The starting design is a helical minibinder of 93 residues, set against an HTH cro/C1-type domain-containing protein from Methylobacterium.

Target sequence: MRLAIDDPTVDDPELSAEEWTAREAARRRREIGDVVARCRAARRMPVRRLAIETGVSESTIRDLEAGRPVDVGHAVLIAEALGLDLMTALRRAAAATPAPAELDDEALPAPGD

Starting design: SEEEEEEDERARLMLRLFSVFMEPADDGERSEVSRVLSALYREFQRRRRRRGGRPLSLADMEEVFETVRRRIRDPRVERRFRAIFEVFIRAAR

Folding the sequences together gives this model.
Amino acid sequence: MRLAIDDPTVDDPELSAEEWTAREAARRRREIGDVVARCRAARRMPVRRLAIETGVSESTIRDLEAGRPVDVGHAVLIAEALGLDLMTALRRAAAATPAPAELDDEALPAPGD
Amino acid sequence: SEEEEEEDERARLMLRLFSVFMEPADDGERSEVSRVLSALYREFQRRRRRRGGRPLSLADMEEVFETVRRRIRDPRVERRFRAIFEVFIRAAR
Repeated sequence: MRLAIDDPTVDDPELSAEEWTAREAARRRREIGDVVARCRAARRMPVRRLAIETGVSESTIRDLEAGRPVDVGHAVLIAEALGLDLMTALRRAAAATPAPAELDDEALPAPGD
Repeated sequence: SEEEEEEDERARLMLRLFSVFMEPADDGERSEVSRVLSALYREFQRRRRRRGGRPLSLADMEEVFETVRRRIRDPRVERRFRAIFEVFIRAAR
């Protein structure tokens, strides 16, 4: 099965089988991981500190940031500790070309927290 | 309408959440997870067709979830399926 070609037109709520492909899932995971990594960097929070606060292993946190599969419960705990709304991050990951500042507005805490 | 656009976005969000988090933990889960995701997609499309292509309501999505959940054989896979839907439903309320 060939992966879906990027389409600049308006998203249709009806999803094709190609959008469920491993390629699309991996792309979305990488985009989520980037948002999480940027949020943690903006907070100047070491992975070890985040692991202590969440009870989630450092390995799992690094997996999430790298776009590797992780348990959804762990992803929620990590996002909450960073003040990141996971659903907003998923919406932004699906958007065609969000500016980095837009990713910082609703889902991220103010810098220096 | 704005209401239909919001329902469309919500449906896409649900399916994206499952696409990101519904992964097999090992090779033994691979077949069951693939079957579950296929069932979710097909049941979602079936209900959408019954509505003439209109977006599914939250109640429709809950029915899709329950229909697919009942078909899951592996309790680990079922637990993961439920956990992902719980994250979605909490955010959708």

The binder's first helix makes most of the contact. Its Leu13, Leu17 and Phe21 lie along a largely nonpolar stretch of the target that includes Val72, Leu86, Met87 and Leu90, with the fourth helix alongside. Binder Leu15 and Phe18, together with Leu37, Leu40 and Tyr41 from the second helix, gather around the target's Trp20. In the loop after the first helix, binder Glu23 forms a salt bridge with target Arg29.

Every structure and change in binding described here is computed, and none is measured.

## Trial 1: Phe18

Our model estimates that changing phenylalanine 18 to leucine diminishes binding. The binder's phenylalanine rests against the target's Trp20, whereas leucine finds no lasting contact and the pose shifts. The smaller side chain probably cannot replace the broad aromatic surface that meets the tryptophan.

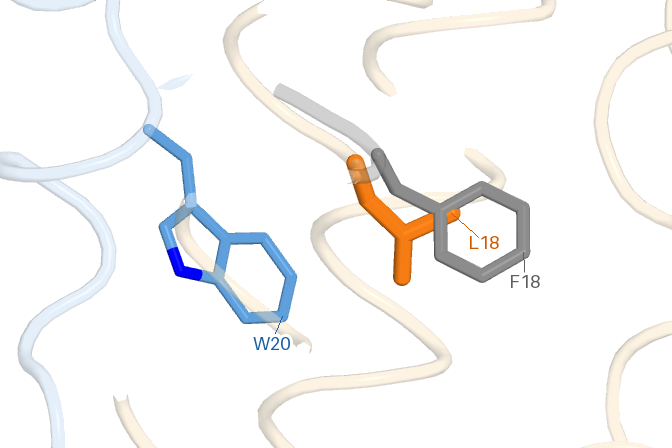
Phenylalanine 18 to leucine beside target Trp20, with the old side chain in gray, the new one in orange and the target in blue. Throughout, dashed lines are the polar contacts of just the one model drawn; the description keeps to bonds found in a majority of the models.

## Trial 2: Ser19

The serine 19 to phenylalanine variant is predicted to outperform the running best. Serine only grazes the target's Ala25, Arg28 and Arg29, while the ring lies against Trp20, Thr21 and Glu24, plausibly covering surface that serine leaves bare. The binder resettles, bringing its Ser34 to target Glu18 and its Leu37 to target Thr21, though its Val20 leaves target Arg29 and its Tyr41 leaves target Leu15. Phe19 is carried forward.

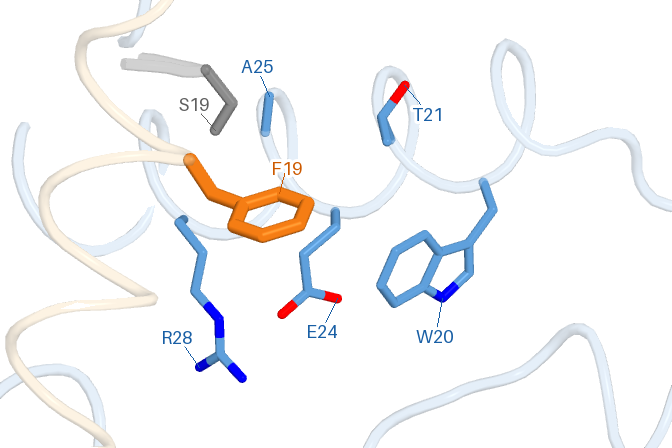
Serine 19 to phenylalanine, with target Trp20, Thr21, Glu24, Ala25 and Arg28.

## Trial 3: Leu13

Predicted binding after changing leucine 13 to aspartate is on par with that of the running best. Leucine touches the target's Leu90 and Arg91; aspartate touches Met87 and forms a salt bridge with Arg91. In the shifted pose, binder Glu6 also pairs with Arg91, but the positive binder Arg16 comes close to it too. Gains and losses may cancel, and Leu13 stays.

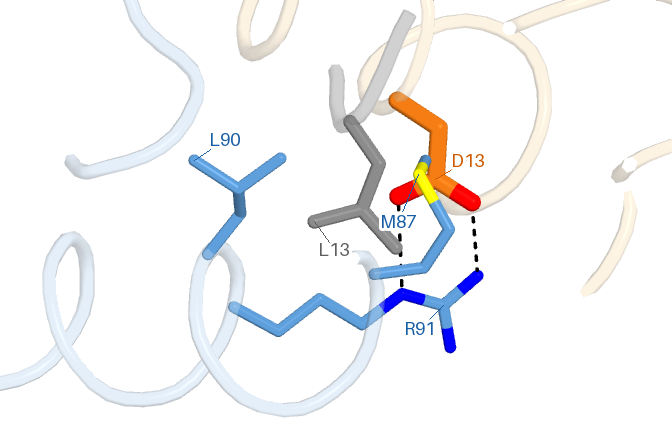
Leucine 13 to aspartate, with target Met87, Leu90 and Arg91.

## Trial 4: Val20

With valine 20 changed to aspartate, computed binding is sharply reduced. Valine sits against the target's Arg28, so an acid might seem a natural partner, yet the variant has no reliable pose. Much of an arginine side chain is hydrocarbon, and this spot may call for nonpolar contact, making a charge costly to bury.

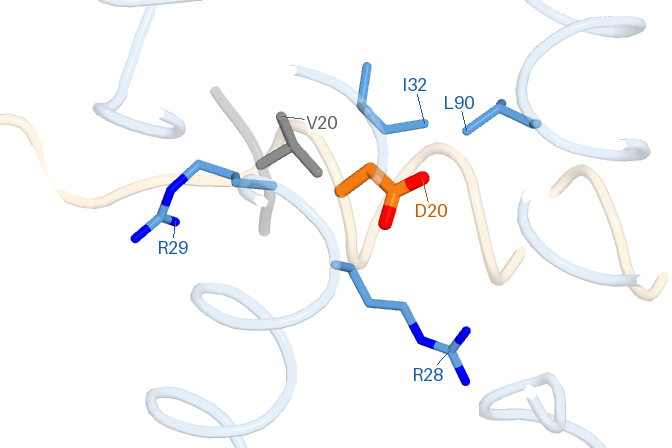
Valine 20 to aspartate, with target Arg28, Arg29, Ile32 and Leu90.

## Trial 5: Phe19

The phenylalanine 19 to leucine variant's affinity is estimated to be close to that of the running best. Leucine gives up the target's Trp20 and Thr21, keeps Glu24 and adds Ala25 as the pose adjusts. This suggests that nonpolar bulk matters more here than the ring itself. Phe19 remains.

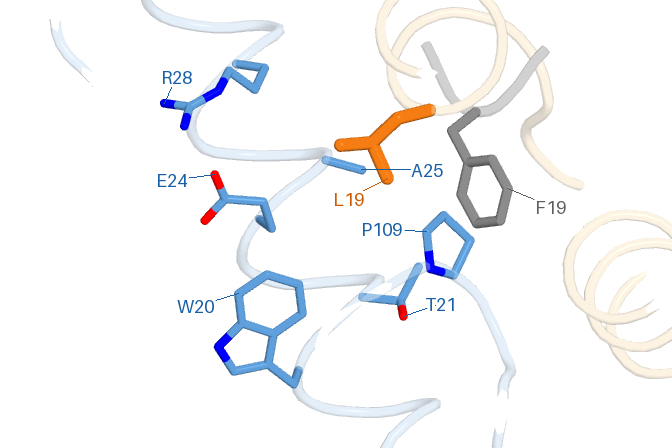
Phenylalanine 19 to leucine, with target Trp20, Thr21, Glu24, Ala25 and Arg28.

## Trial 6: Leu17

Our model estimates that changing leucine 17 to phenylalanine leaves binding about the same. Leucine lies on the target's Met87 and Leu90; the ring keeps Leu90 and trades Met87 for Val72 and Leu86. The binder moves, and its Val87 loses target Val76. The patch seems to accommodate a larger hydrophobic group without rewarding it, so Leu17 stays.

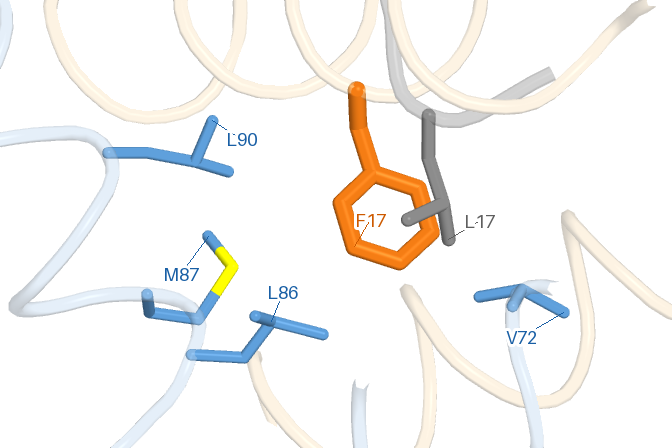
Leucine 17 to phenylalanine, with target Val72, Leu86, Met87 and Leu90.

## Trial 7: Leu17

The leucine 17 to isoleucine variant is predicted to underperform the running best. Isoleucine holds the target's Leu90 but loses Met87 and, unlike phenylalanine, picks up nothing in exchange. It branches closer to the backbone than leucine does, which may limit its reach across the patch.

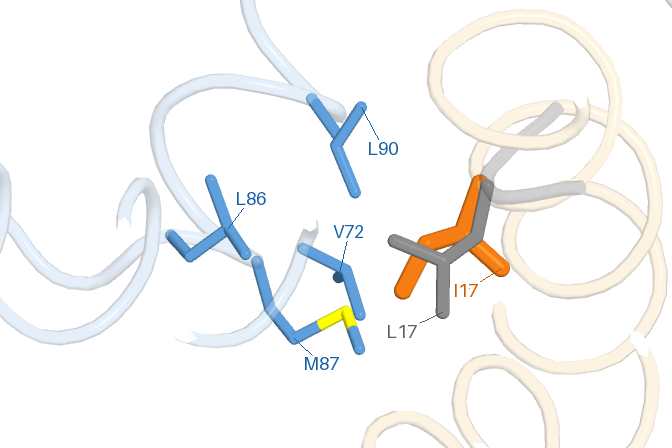
Leucine 17 to isoleucine, with target Val72, Leu86, Met87 and Leu90.

## Trial 8: Glu23

Modelled binding after changing glutamate 23 to aspartate is better than that of the running best. Both acids form a salt bridge with the target's Arg29 and touch Pro69, so the contacts do not explain the gain. A shorter side chain may simply give up less freedom in making the same bridge. Asp23 joins Phe19 in the running best.

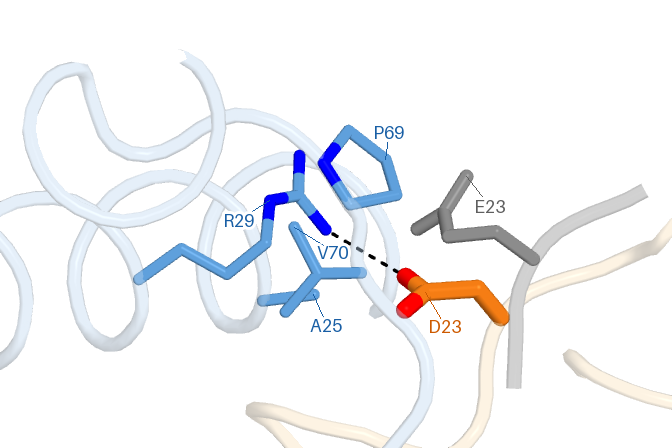
Glutamate 23 to aspartate, with target Ala25, Arg29, Pro69 and Val70.

## Trial 9: Leu15

With leucine 15 changed to serine, predicted binding falls steeply. In the running best this leucine no longer makes a stable contact with the target, and serine makes none either. The pose nevertheless shifts: binder Ser34 loses its hydrogen bonds to the backbone of target Ala17 and Glu18, and binder Leu37 leaves target Thr21. Leu15 may help hold the binder's helices in position.

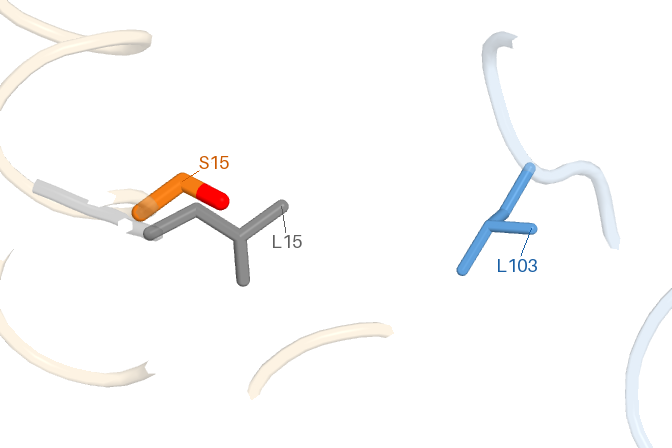
Leucine 15 to serine, with target Leu103.

## Trial 10: Ser34 and Ala83

With serine 34 to arginine and alanine 83 to arginine together, affinity is estimated to be far lower than that of the running best. Ser34 hydrogen-bonds to the target's Thr21 and to the backbone of Ala17 and Glu18; in a shifted pose, Arg34 merely rests against Glu18 and Ala22. Arg83 gains a salt bridge with target Asp71 where alanine had no regular partner. The lost hydrogen bonds may contribute, but this trial cannot divide the cost between the substitutions.

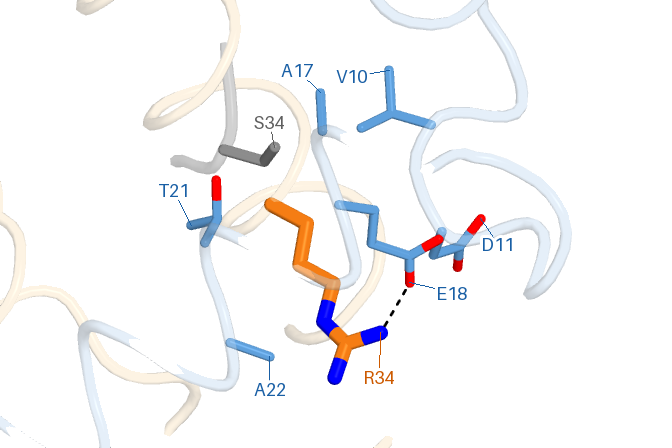
Serine 34 to arginine, with target Ala17, Glu18, Thr21 and Ala22.

## Trial 11: Phe21

Our model estimates that changing phenylalanine 21 to valine greatly diminishes binding. The ring nestles among the target's Val72, Ala75 and Leu86, and with valine the complex cannot be placed with confidence. Valine is probably too short to fill this hydrophobic site, which marks Phe21 as a likely anchor.

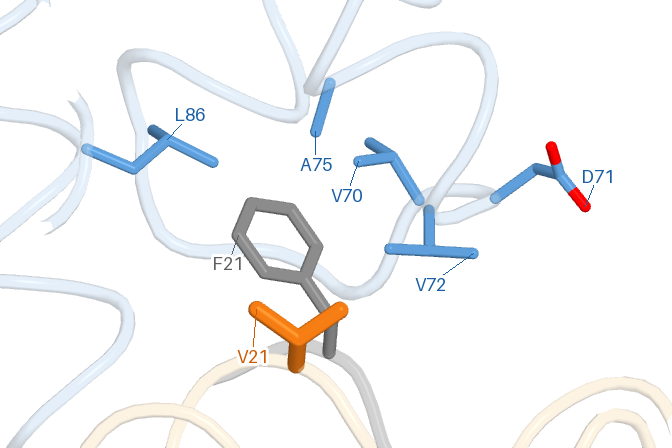
Phenylalanine 21 to valine, with target Val70, Asp71, Val72, Ala75 and Leu86.

## Trial 12: Val20 and Ser38

The variant combining valine 20 to methionine with serine 38 to glutamine is predicted to fall far short of the running best. Methionine keeps valine's contacts with the target's Arg28 and Ile32 and adds Arg29 and Leu90. Glutamine settles against target Ala17, which serine only brushes. The pose shifts, and the added contacts do not account for the decline. Either longer side chain could be crowding the interface.

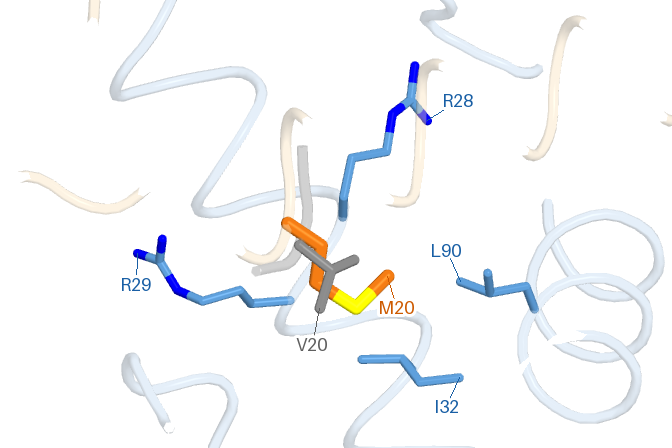
Valine 20 to methionine, with target Arg28, Arg29, Ile32 and Leu90.

## Trial 13: Arg49

Computed binding after changing arginine 49 to asparagine is level with that of the running best. Neither side chain, on the binder's second helix, has a persistent contact with the target, which probably explains why removing the charge matters little. Arg49 stays.

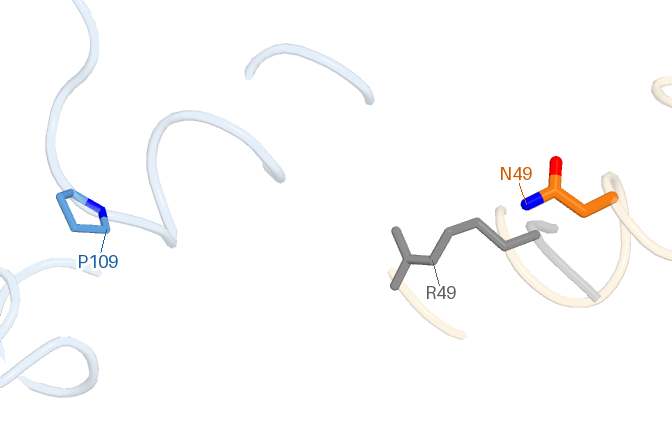
Arginine 49 to asparagine, with target Pro109.

## Trial 14: Ser34

With serine 34 changed to arginine on its own, predicted binding is reduced. The pose shifts and the hydrogen bonds to the target's Ala17, Glu18 and Thr21 disappear. Arginine touches Glu18 without forming a salt bridge, so apparently nothing repays that loss. The decline is milder than in trial 10, suggesting that Arg83 adds a cost there despite its salt bridge.

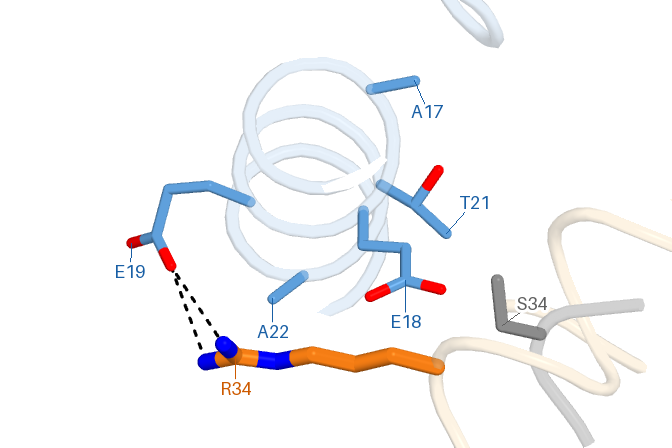
Serine 34 to arginine, with target Ala17, Glu18, Glu19, Thr21 and Ala22.

## Trial 15: Val20

The valine 20 to glutamate variant's affinity is estimated to be much lower than that of the running best. Valine's contacts with the target's Arg28 and Ile32 give way to a complex with no dependable pose. Since both acids behave alike, the trouble is more likely the charge than a lack of reach.

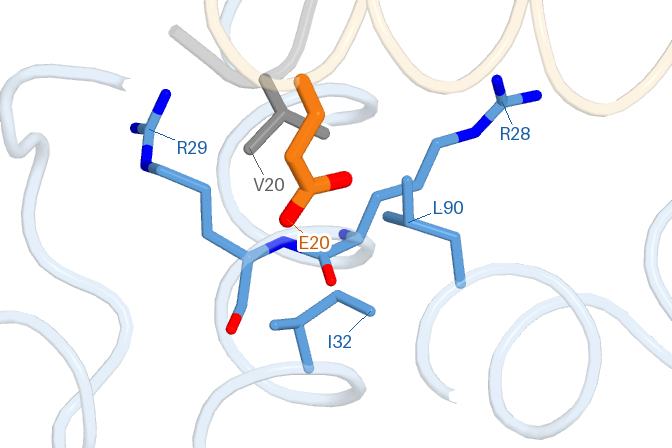
Valine 20 to glutamate, with target Arg28, Arg29, Ile32 and Leu90.

## Trial 16: Glu9 and Arg49

Our model estimates that glutamate 9 to tryptophan, together with arginine 49 to methionine, makes little difference to binding. Tryptophan keeps glutamate's contact with the target's Arg91 but gives up the salt bridge, and position 49 still has no lasting partner. As the pose shifts, binder Phe21 loses target Leu86 and binder Val87 loses target Val76. The large ring may offset these losses, but neither substitution is kept.

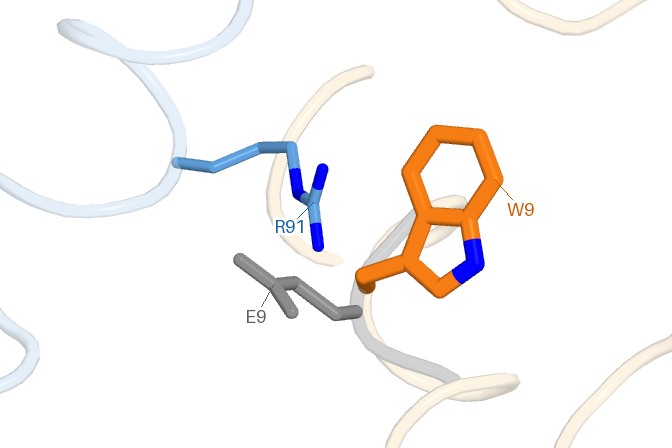
Glutamate 9 to tryptophan, with target Arg91.

## Trial 17: Leu13 and Ser34

The variant pairing leucine 13 to aspartate with serine 34 to arginine is predicted to outperform the running best. Asp13 again trades the target's Leu90 for Met87 and forms a salt bridge with Arg91, as does binder Glu6. Binder Arg16 moves from one positive neighbor, target Arg28, to another, Arg91. Arg34 gives up serine's hydrogen bonds as before, but now forms a salt bridge with target Glu18.

Separately, Asp13 is neutral in the predictions and Arg34 is harmful, so the gain appears to belong to the combination. Perhaps the pose adopted with Asp13 lets Arg34 meet the charged end of Glu18. Both are carried forward.

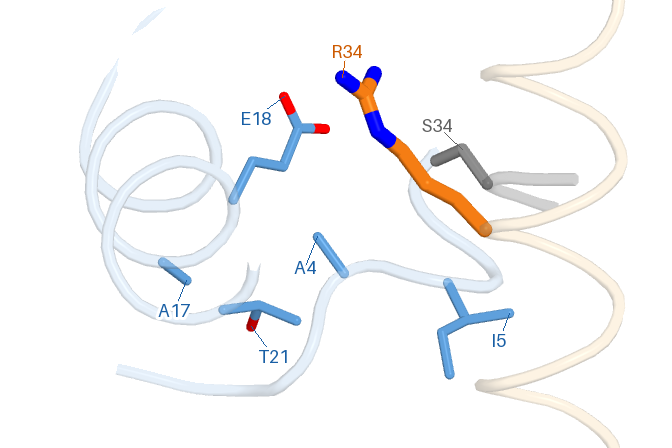
Serine 34 to arginine, with target Ala17, Glu18 and Thr21.

## Trial 18: Tyr41

Predicted binding after changing tyrosine 41 to alanine is comparable to that of the running best. Tyrosine hydrogen-bonds to the backbone of the target's Asp105; alanine loses that bond and touches Leu108 in a shifted pose. A bond to a loop near the chain's end may be worth little if that loop is mobile. Tyr41 stays.

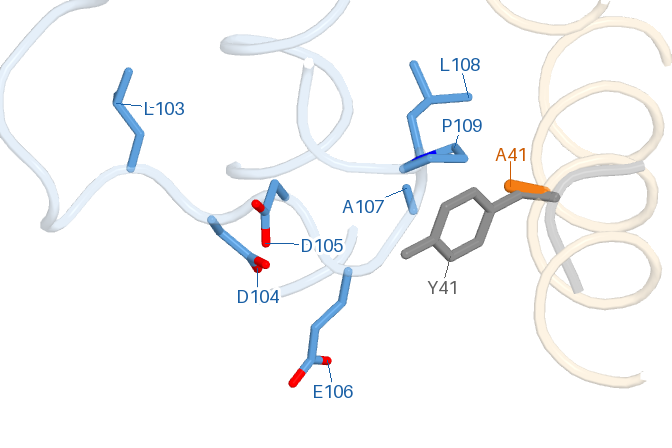
Tyrosine 41 to alanine, with target Asp104, Asp105, Glu106 and Leu108.

## Trial 19: Ile84

With isoleucine 84 changed to proline, modelled binding is greatly reduced. Both residues touch the target's Val72, but the pose shifts, binder Phe19 leaves target Thr21, and binder Arg34 loses target Glu18 altogether. Proline cannot donate a backbone hydrogen bond, so it may distort the fourth helix and unsettle distant parts of the interface.

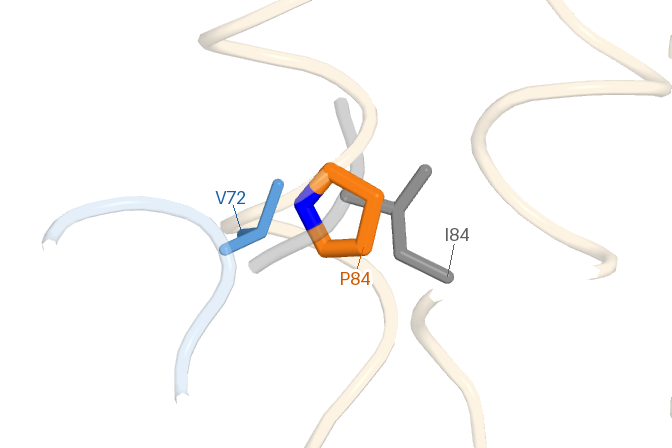
Isoleucine 84 to proline beside target Val72, with the old binder laid onto the new pose.

## What this target wants from a binder

The best design overall comes from trial 17 and carries leucine 13 to aspartate, serine 19 to phenylalanine, glutamate 23 to aspartate and serine 34 to arginine. It is predicted to bind far better than the starting design, with a confidently modelled interface.

Final design: SEEEEEEDERARDMLRLFFVFMDPADDGERSEVRRVLSALYREFQRRRRRRGGRPLSLADMEEVFETVRRRIRDPRVERRFRAIFEVFIRAAR

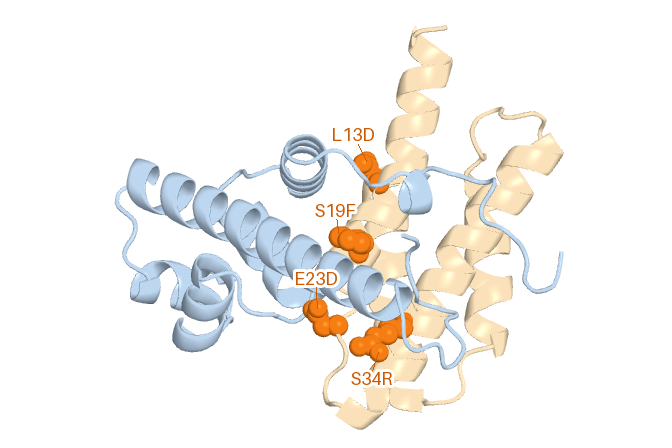
The whole final complex, with the target in pale blue, the binder in pale orange and the side chains that differ from the start as orange spheres.

The predictions favor a hydrophobic center on the binder's first helix. Position 21 needs a large side chain such as phenylalanine against target Val72, Ala75 and Leu86. Position 17 takes leucine or phenylalanine against target Leu90, and position 20 does best with valine beside target Arg28 and Ile32. Position 19 prefers phenylalanine or leucine along the target helix bearing Glu24. Binder Ile84, Val87 and Ala91 extend this nonpolar surface.

Around that center, the predictions favor complementary charges: binder Asp23 with target Arg29, binder Glu6 and Asp13 with target Arg91, and binder Arg34 with target Glu18. Arg34 helps only in company with Asp13. Binder positions 41 and 49 tolerate the changes tried.

The same predictions argue against acids at binder position 20, smaller side chains at 18 and 21, isoleucine at 17, proline at 84 and serine at 15, even though Leu15 appears to act indirectly. They also counsel caution with arginine at 83 and with lengthening positions 20 and 38 together, where added contacts come with weaker computed binding.